# Designing a minibinder for the helical face of a TIGR02444 family protein

A tryptophan stands out among the helices that form this site on the target, a TIGR02444 family protein from Pseudoalteromonas. The site also holds tyrosines, leucines and many charged side chains. The binder is a 92-residue minibinder.

Target sequence: MLSPDSFWRFACDVYRNTQVQQVLLECQDLHGKNVNLCLLLDYLTTYSIQLTELQVQALAACAADTDKTLLHPYRTTRQQVKKHFDDYPEYATLRKSLLSTELELEKLQQHCLIELVTGFDLERSVQQVSNLELYLPKQLVTRFEYAKT

Starting binder sequence: NDYIDLNKFEFSDSPDDAVDQGKKTLKALKKTEVSEEDVEEYEFVLYQLKRLIAFLTGKSDDEELEQSSSFDLMVSLFGYIEEAYKLIKRYQ

The two are predicted to dock like this:
Amino acid sequence: MLSPDSFWRFACDVYRNTQVQQVLLECQDLHGKNVNLCLLLDYLTTYSIQLTELQVQALAACAADTDKTLLHPYRTTRQQVKKHFDDYPEYATLRKSLLSTELELEKLQQHCLIELVTGFDLERSVQQVSNLELYLPKQLVTRFEYAKT
Amino acid sequence: NDYIDLNKFEFSDSPDDAVDQGKKTLKALKKTEVSEEDVEEYEFVLYQLKRLIAFLTGKSDDEELEQSSSFDLMVSLFGYIEEAYKLIKRYQ
Repeated sequence: MLSPDSFWRFACDVYRNTQVQQVLLECQDLHGKNVNLCLLLDYLTTYSIQLTELQVQALAACAADTDKTLLHPYRTTRQQVKKHFDDYPEYATLRKSLLSTELELEKLQQHCLIELVTGFDLERSVQQVSNLELYLPKQLVTRFEYAKT
Repeated sequence: NDYIDLNKFEFSDSPDDAVDQGKKTLKALKKTEVSEEDVEEYEFVLYQLKRLIAFLTGKSDDEELEQSSSFDLMVSLFGYIEEAYKLIKRYQ
């Protein structure tokens, strides 16, 4: 069943593989790709759901918008607190709260992406097609799939 | 079950819970003596656990990890906890 909770569990299971982590971090750091979207595209492929280019573009825009409006500003705030206030006596407690809330914002982004997917006119594929190929360069898709085996 | 089950990683398993598990695993890993063939793996996992725990507790300045999301940090920590547990069990 497609749900935010099912997606979160899938994402954690796939991403805990350190070889997968390295590929996805390269996608993020060198190619400007959103890790949560990469994981969602893999998640949907496991249900034999094939997205169109326009649907992937809509998801990418949603991921980029939530990054811009929520996650990046919040992460910047956490970084500024560390930079200027790491000698604050309650800094350790404050940092833990900031990281915990940031994690909830990650879950909010996942929720927004799943809601967008449930609004699509979805097609089941008879052929196994990787949705990741609509978002990532082919070389990175190949490395991702090898890392999972 | 011989390894930490990340399927029990829930939202109540906050950064605090992950750090606590990481510290316990790091302590056990430090007590584990490995053979020459596993030294590189051991040192890498030991380094990553120390690095992530220090960053998550605010005790280090790590510019690379500052760019990482909270999700990336948490799941990475659990990944290295799992690798450490496999090493520990291998030598018990």

The binder's third helix lies along the site, with Phe71 against the target's Trp8 and Tyr15. The preceding binder loop meets the target's Arg78, Gln79 and Lys82, while the first two helices reach target Arg95, Lys96 and Leu99. All structures and outcomes here are computed rather than measured, so they may be mistaken.

## The third helix and the N-terminal loop

What happens when the starting design receives Asn7Asp, Leu73Gln and Gly79Asp? The candidate ranks worse and is set aside. Originally, binder Asn7 has no lasting contact, Leu73 grazes target Leu99, and Gly79 lies just within reach of target Arg16, Thr18 and Gln21. The edited binder cannot be placed reliably, so its contacts offer no explanation.

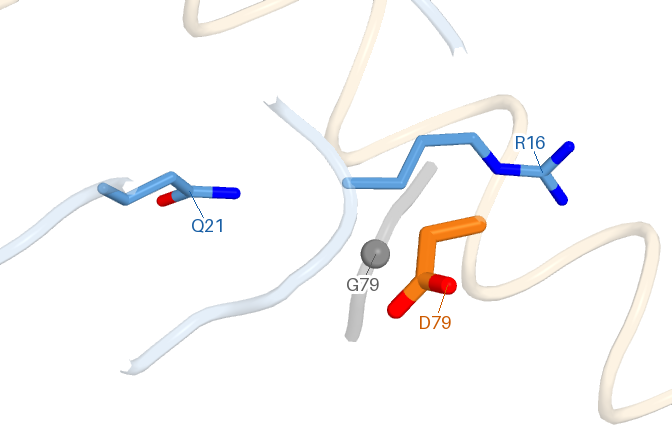
Gly79Asp is shown near target Arg16 and Gln21, with the old residue gray, the new side chain orange and target residues blue. The close-ups each come from a single predicted structure, whose polar contacts are dashed; some don't hold up in repeat predictions, and the text doesn't count them.

How does Phe71Ile fare on its own? It is expected to be a far weaker binder. The phenylalanine rests against the target's Trp8, Ala11, Tyr15, Leu39, Leu103 and Glu106, whereas isoleucine yields no dependable bound structure. A shorter, branched side chain probably cannot fill this largely hydrophobic pocket as a ring does.

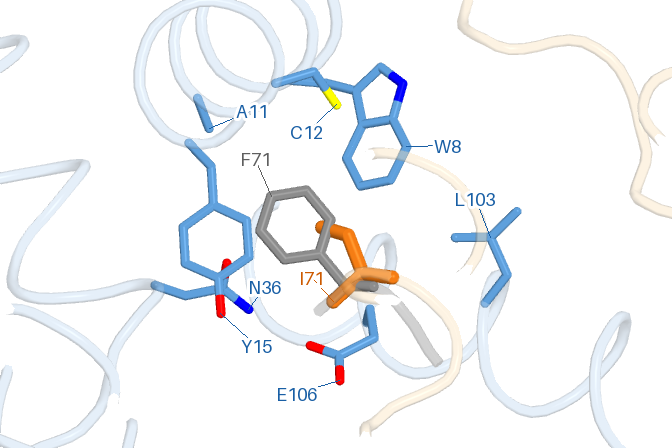
Phe71Ile is shown among target residues including Trp8, Tyr15 and Leu103.

What is the effect of Leu6Tyr, Leu56Met and Asp72Gln together? The predicted effect is strongly negative. Before the edits, binder Leu6 makes no regular contact, Leu56 brushes target Arg95 and Leu99, and Asp72 hydrogen-bonds to target Tyr15. Afterward the binder's placement is uncertain, and no single edit can be blamed.

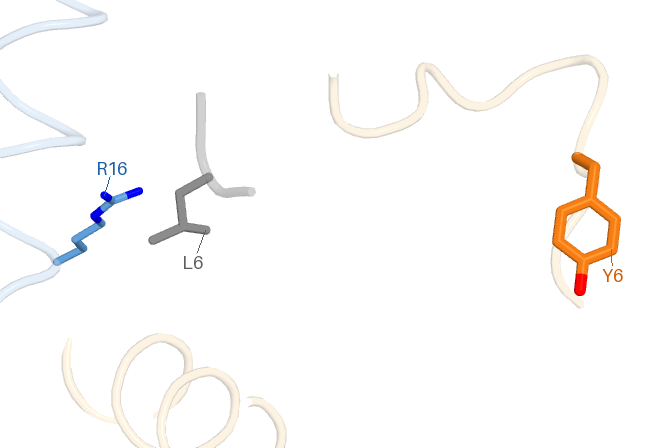
Leu6Tyr is shown with target Arg16, the variant overlaid on the earlier design's pose.

Where does a candidate with Phe9Tyr, Ser70Asn and Gly79Tyr rank? It ranks far worse than the start, which remains the best design so far. Of the replaced residues, only Ser70 is closely engaged, hydrogen-bonding to the backbone of target Leu99 and, through its own backbone, to target Glu102. That makes it a suspect, but the candidate has no trustworthy pose to examine.

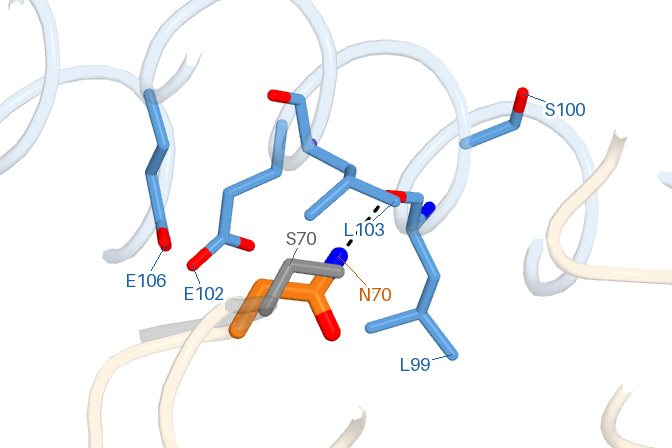
Ser70Asn is shown beside target Leu99, Glu102, Leu103 and Glu106.

## The loops and the beginning of the third helix

What does Ser68Arg do in the loop before the third helix? It is expected to enhance affinity greatly, and this candidate becomes the best design so far. The backbone hydrogen bond to target Arg78 remains, while the long side chain now reaches target Leu25. Binder Ser70 and Phe71 also gain backbone hydrogen bonds to target Glu106, and Phe71 meets target Cys12. Although binder Pro15 leaves target Ser100, the added contacts suggest a better-seated third helix.

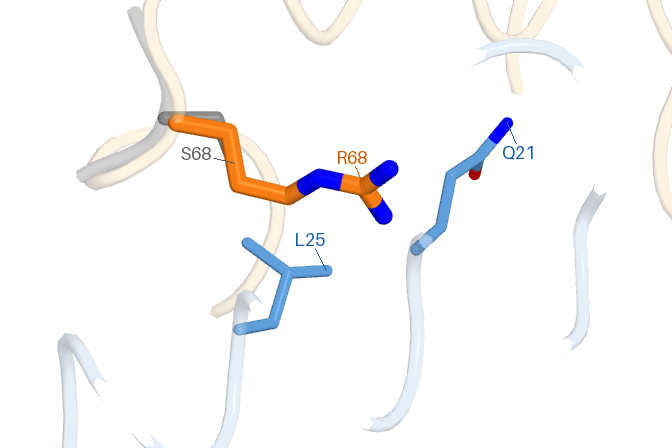
Ser68Arg is shown with target Gln21 and Leu25.

How does the design respond to Asp13Pro? By the model, it is less likely to bind, so Asp13 stays. In the Arg68 design, this loop aspartate lies against target Trp8, hydrogen-bonds to it and forms a salt bridge with target Lys107. Proline only skims target Trp8 and Leu103, and its lack of a polar side chain may explain the decline.

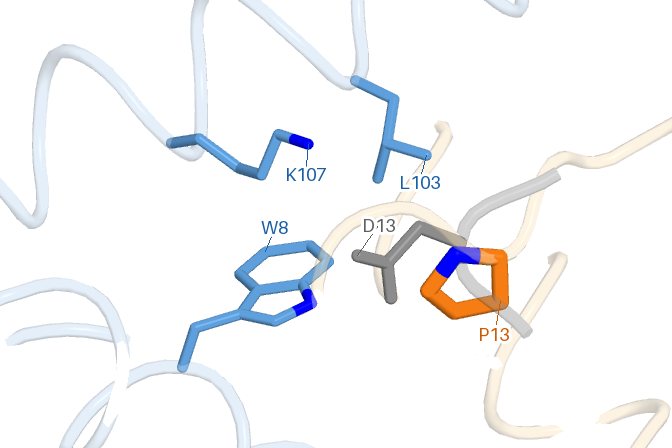
Asp13Pro is shown beside target Trp8, Leu103 and Lys107.

What happens with Ser70Asn alone? The candidate ranks far worse. Asparagine preserves the hydrogen bond to the backbone of target Leu99, but loses the packing against target Leu103 and the backbone bond to target Glu102. Binder Arg68 also loses its bond to target Arg78, and binder Asp13 parts from target Trp8. The larger side chain plausibly shifts the binder at a point of close approach.

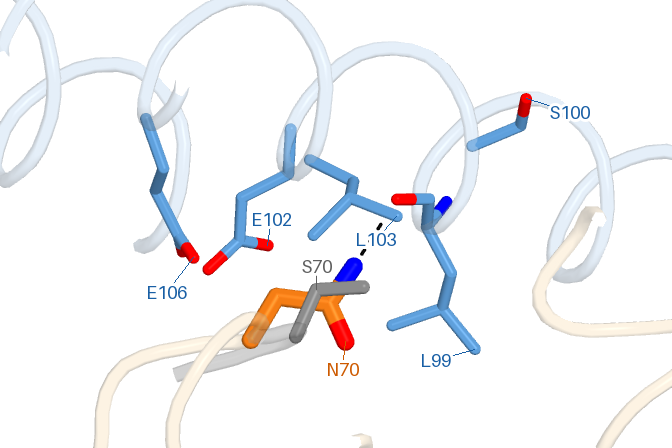
Ser70Asn is shown with target Leu99, Ser100, Glu102 and Leu103.

And Asp72Gln alone? The predicted effect is positive, and the edit is carried forward alongside Arg68. Glutamine still leans on target Tyr15 but hydrogen-bonds to target Gln28 instead, probably helped by its extra length. Binder Glu66 meanwhile switches its salt bridge from target Arg78 to Lys82. This edit appeared earlier in a poorly ranked group on the starting design, which shows why a group's result cannot be assigned to each member.

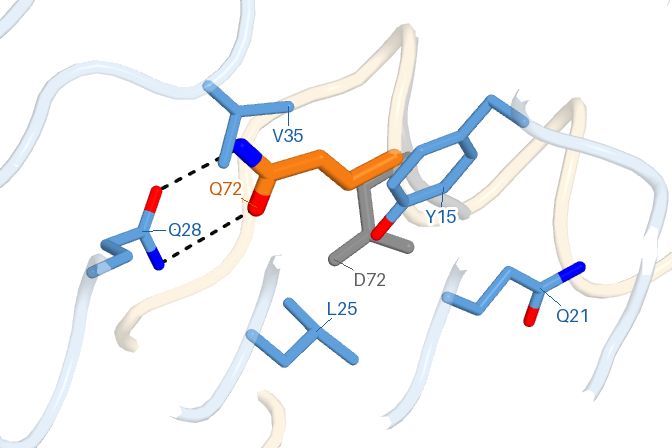
Asp72Gln is shown among target residues including Tyr15, Leu25 and Gln28.

## The edge around target Arg16 and Thr18

How do Asp13Glu, Val75Tyr and Tyr80Ser fare together? They are expected to reduce affinity and are dropped. Binder Glu13 retains the salt bridge to target Lys107 but gives up target Trp8, and Ser80 hardly reaches target Thr18, where tyrosine rested. Binder Tyr75 keeps valine's contacts with target Cys12, Tyr15 and Arg16 and adds a backbone bond to target Gln21. The losses may outweigh that gain, though the edits cannot be separated.

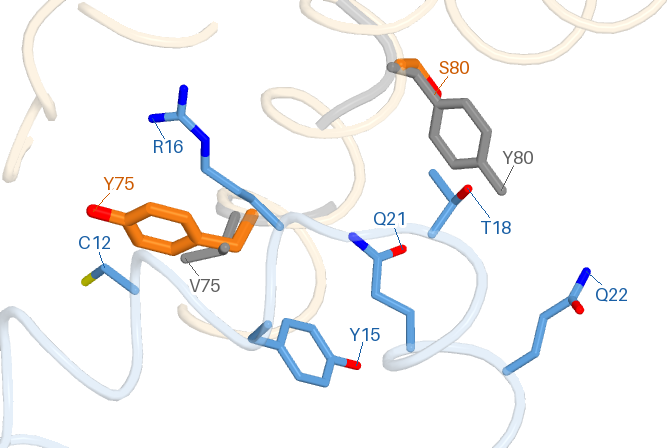
Val75Tyr and Tyr80Ser are shown with target Cys12, Tyr15, Arg16, Thr18 and Gln21.

What follows from Phe11Pro, Asp16Leu and Gly79Lys? The model finds this candidate much less likely to bind. Proline gives up the contacts of binder Phe11 with target Cys12 and Arg16, while leucine touches target Lys96 as aspartate did. Binder Lys79 makes only glancing contact and brings a positive charge near target Arg16, which may be unfavorable. Elsewhere, binder Asp13 and Leu56 lose target Trp8 and Leu99, respectively.

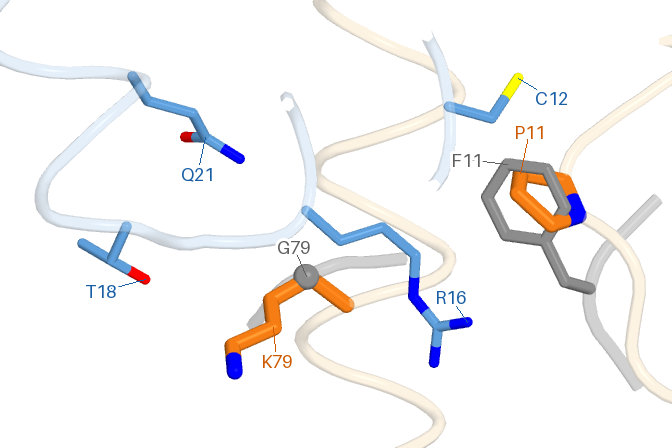
Phe11Pro and Gly79Lys are shown near target Cys12, Arg16, Thr18 and Gln21.

What about Phe11Pro with Val39Glu and Phe78Asp? This candidate ranks better, and all three edits enter the best design so far. Binder Asp78 settles against target Arg16, where phenylalanine had no stable contact, and an acid suits that positive neighbor. Binder Pro11 only grazes target Arg16, and position 39 has no consistent contact before or after. Binder Asp16 gains a salt bridge to target Lys96, while Asp13 loses its bonds to target Trp8 and Lys107. Asp78 is a plausible contributor, but no candidate isolates it.

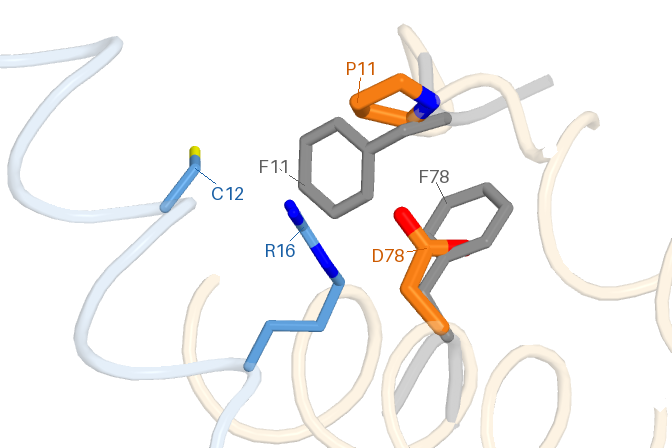
Phe11Pro and Phe78Asp are shown with target Cys12 and Arg16.

## Along the third helix

How do Thr25Val, Ser70Thr and Ser76Gly affect the ranking? It stays about the same, and the edits are not kept. Binder position 25 has no regular partner either way. Thr70 preserves serine's hydrogen bonds to target Glu102 and the backbone of target Leu99. Gly76 loses the bond to target Gln21, apparently at little cost in this combination.

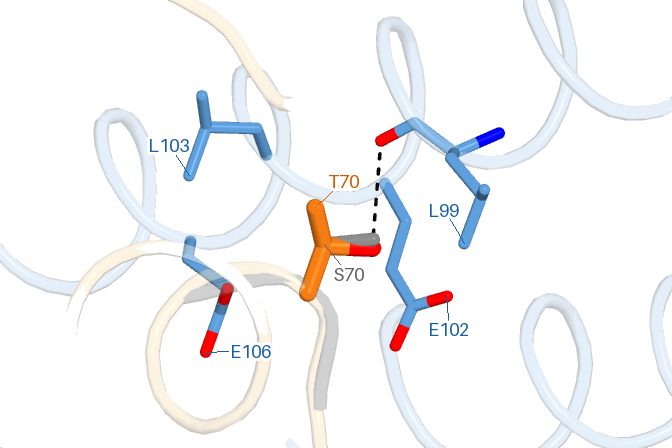
Ser70Thr is shown beside target Leu99, Glu102, Leu103 and Glu106.

What does Tyr80Gln do? Its predicted effect is roughly neutral, so tyrosine stays. Glutamine scarcely meets target Thr18, where the ring lay, and binder Glu83 loses its hydrogen bond to the same threonine. These peripheral contacts seem to contribute little.

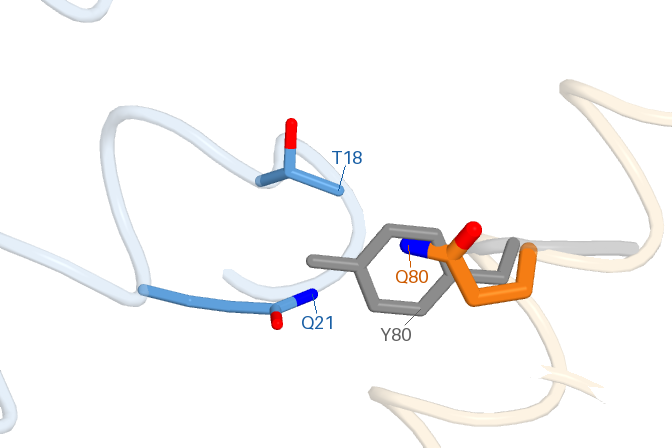
Tyr80Gln is shown near target Thr18 and Gln21.

How does Ser70Phe compare with the best design so far? It is expected to be a much weaker binder. The ring touches target Leu99, Glu102 and Leu103, but all of serine's hydrogen bonds to the target vanish. As with asparagine, binder Arg68 loses its bond to target Arg78, again suggesting that bulk here displaces the neighboring loop.

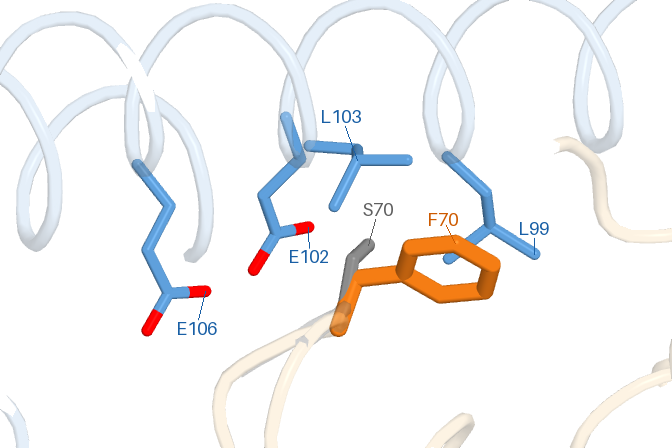
Ser70Phe is shown among target Leu99, Glu102, Leu103 and Glu106.

Where does Ser70Thr rank by itself? It ranks about level, and serine is retained. Threonine still hydrogen-bonds to target Glu102 and the backbone of target Leu99, and keeps the backbone bond to target Glu106. Taken with asparagine and phenylalanine, this suggests that the position needs a small side chain bearing a hydroxyl.

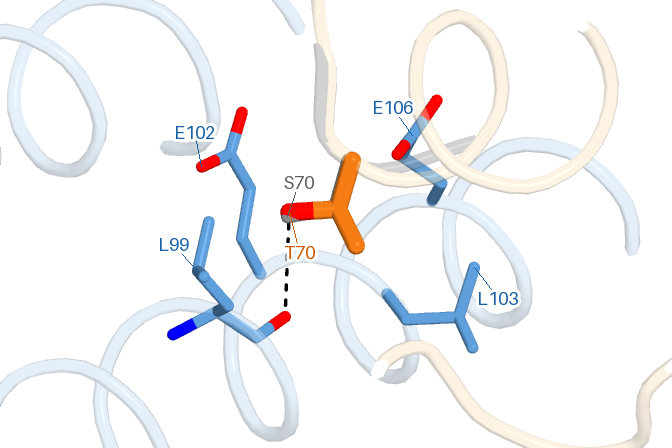
Ser70Thr is shown with target Leu99, Glu102, Leu103 and Glu106.

## The connecting loop and the aromatic pocket

What happens when Asp61Lys reverses a charge in the binder's loop? Expected affinity is essentially unchanged, and the edit is not adopted. The salt bridge to target Lys82 gives way to a faint contact, while binder Arg68 gains a salt bridge to target Asp29. Either the new pair compensates or the original matters little.

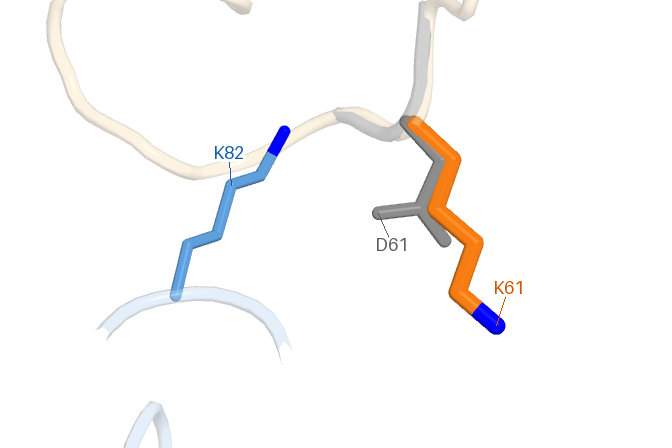
Asp61Lys is shown beside target Lys82.

What is the combined effect of Arg68Trp, Phe71Tyr and Val75His? The predicted effect is negative, so none is kept. Binder Trp68 maintains the contacts with target Leu25 and Arg78. Tyr71 stays in the pocket and adds hydrogen bonds to the backbone of target Ala11 and Cys12, while His75 loses target Arg16 but gains a backbone bond to target Gln21. These contacts do not clearly explain the decline.

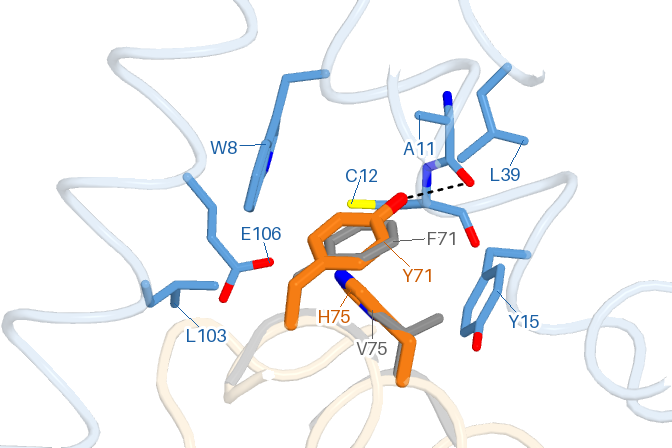
Phe71Tyr and Val75His are shown among target residues including Trp8, Ala11, Cys12 and Tyr15.

How does Gln67Glu fare? By the model, it is about as likely to bind, and glutamine stays. Both side chains only brush the target's Gln28, Arg75 and Gln79, so the new charge finds no firm partner. Binder Glu64 comes near the similarly charged target Asp29, without an evident penalty.

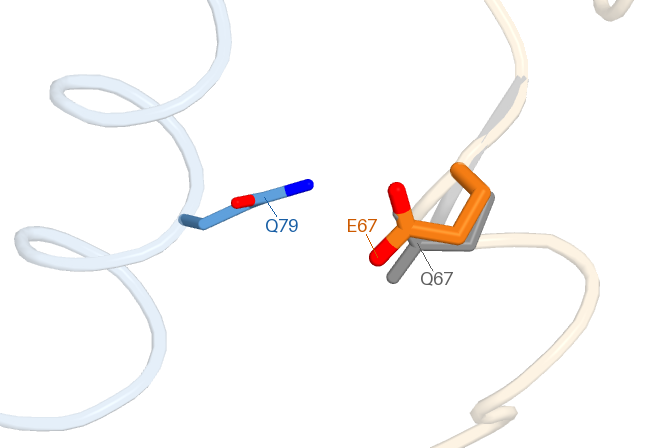
Gln67Glu is shown near target Gln79.

## The whole interface

The best design overall carries Phe11Pro, Val39Glu, Ser68Arg, Asp72Gln and Phe78Asp. It ranks far better than the start, and its interface is predicted with confidence.

Final binder sequence: NDYIDLNKFEPSDSPDDAVDQGKKTLKALKKTEVSEEDEEEYEFVLYQLKRLIAFLTGKSDDEELEQRSSFQLMVSLDGYIEEAYKLIKRYQ

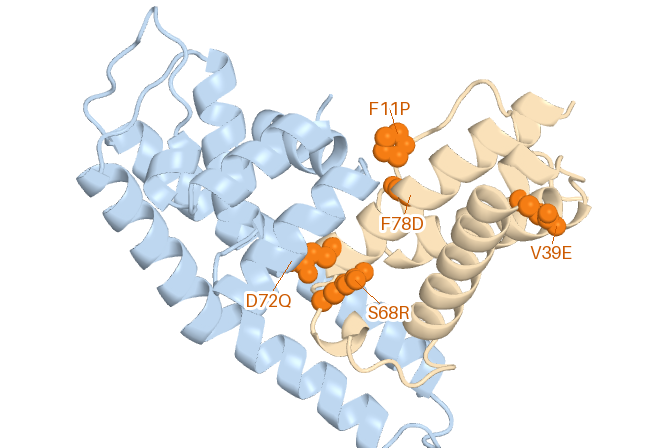
The final complex is shown with the target pale blue, the binder pale orange and side chains that differ from the start as orange spheres.

The predictions favor an interface built around the beginning of the binder's third helix. Position 70 suits serine or threonine, small enough to sit close to target Leu99 and Glu102 and able to hydrogen-bond to them. Position 71 suits phenylalanine, which occupies the pocket lined by target Trp8 and Tyr15. On either side, longer residues are favored: arginine at 68 reaches target Leu25, and glutamine at 72 reaches target Gln28. Aspartate at 78, facing target Arg16, is supported only as part of a group.

The predictions argue against asparagine or phenylalanine at binder position 70, isoleucine at 71 and proline at 13. Every candidate that replaces Gly79 also ranks worse, although each carries other edits. Binder positions 61, 67 and 80 tolerate the substitutions tried and appear to leave more room for variation.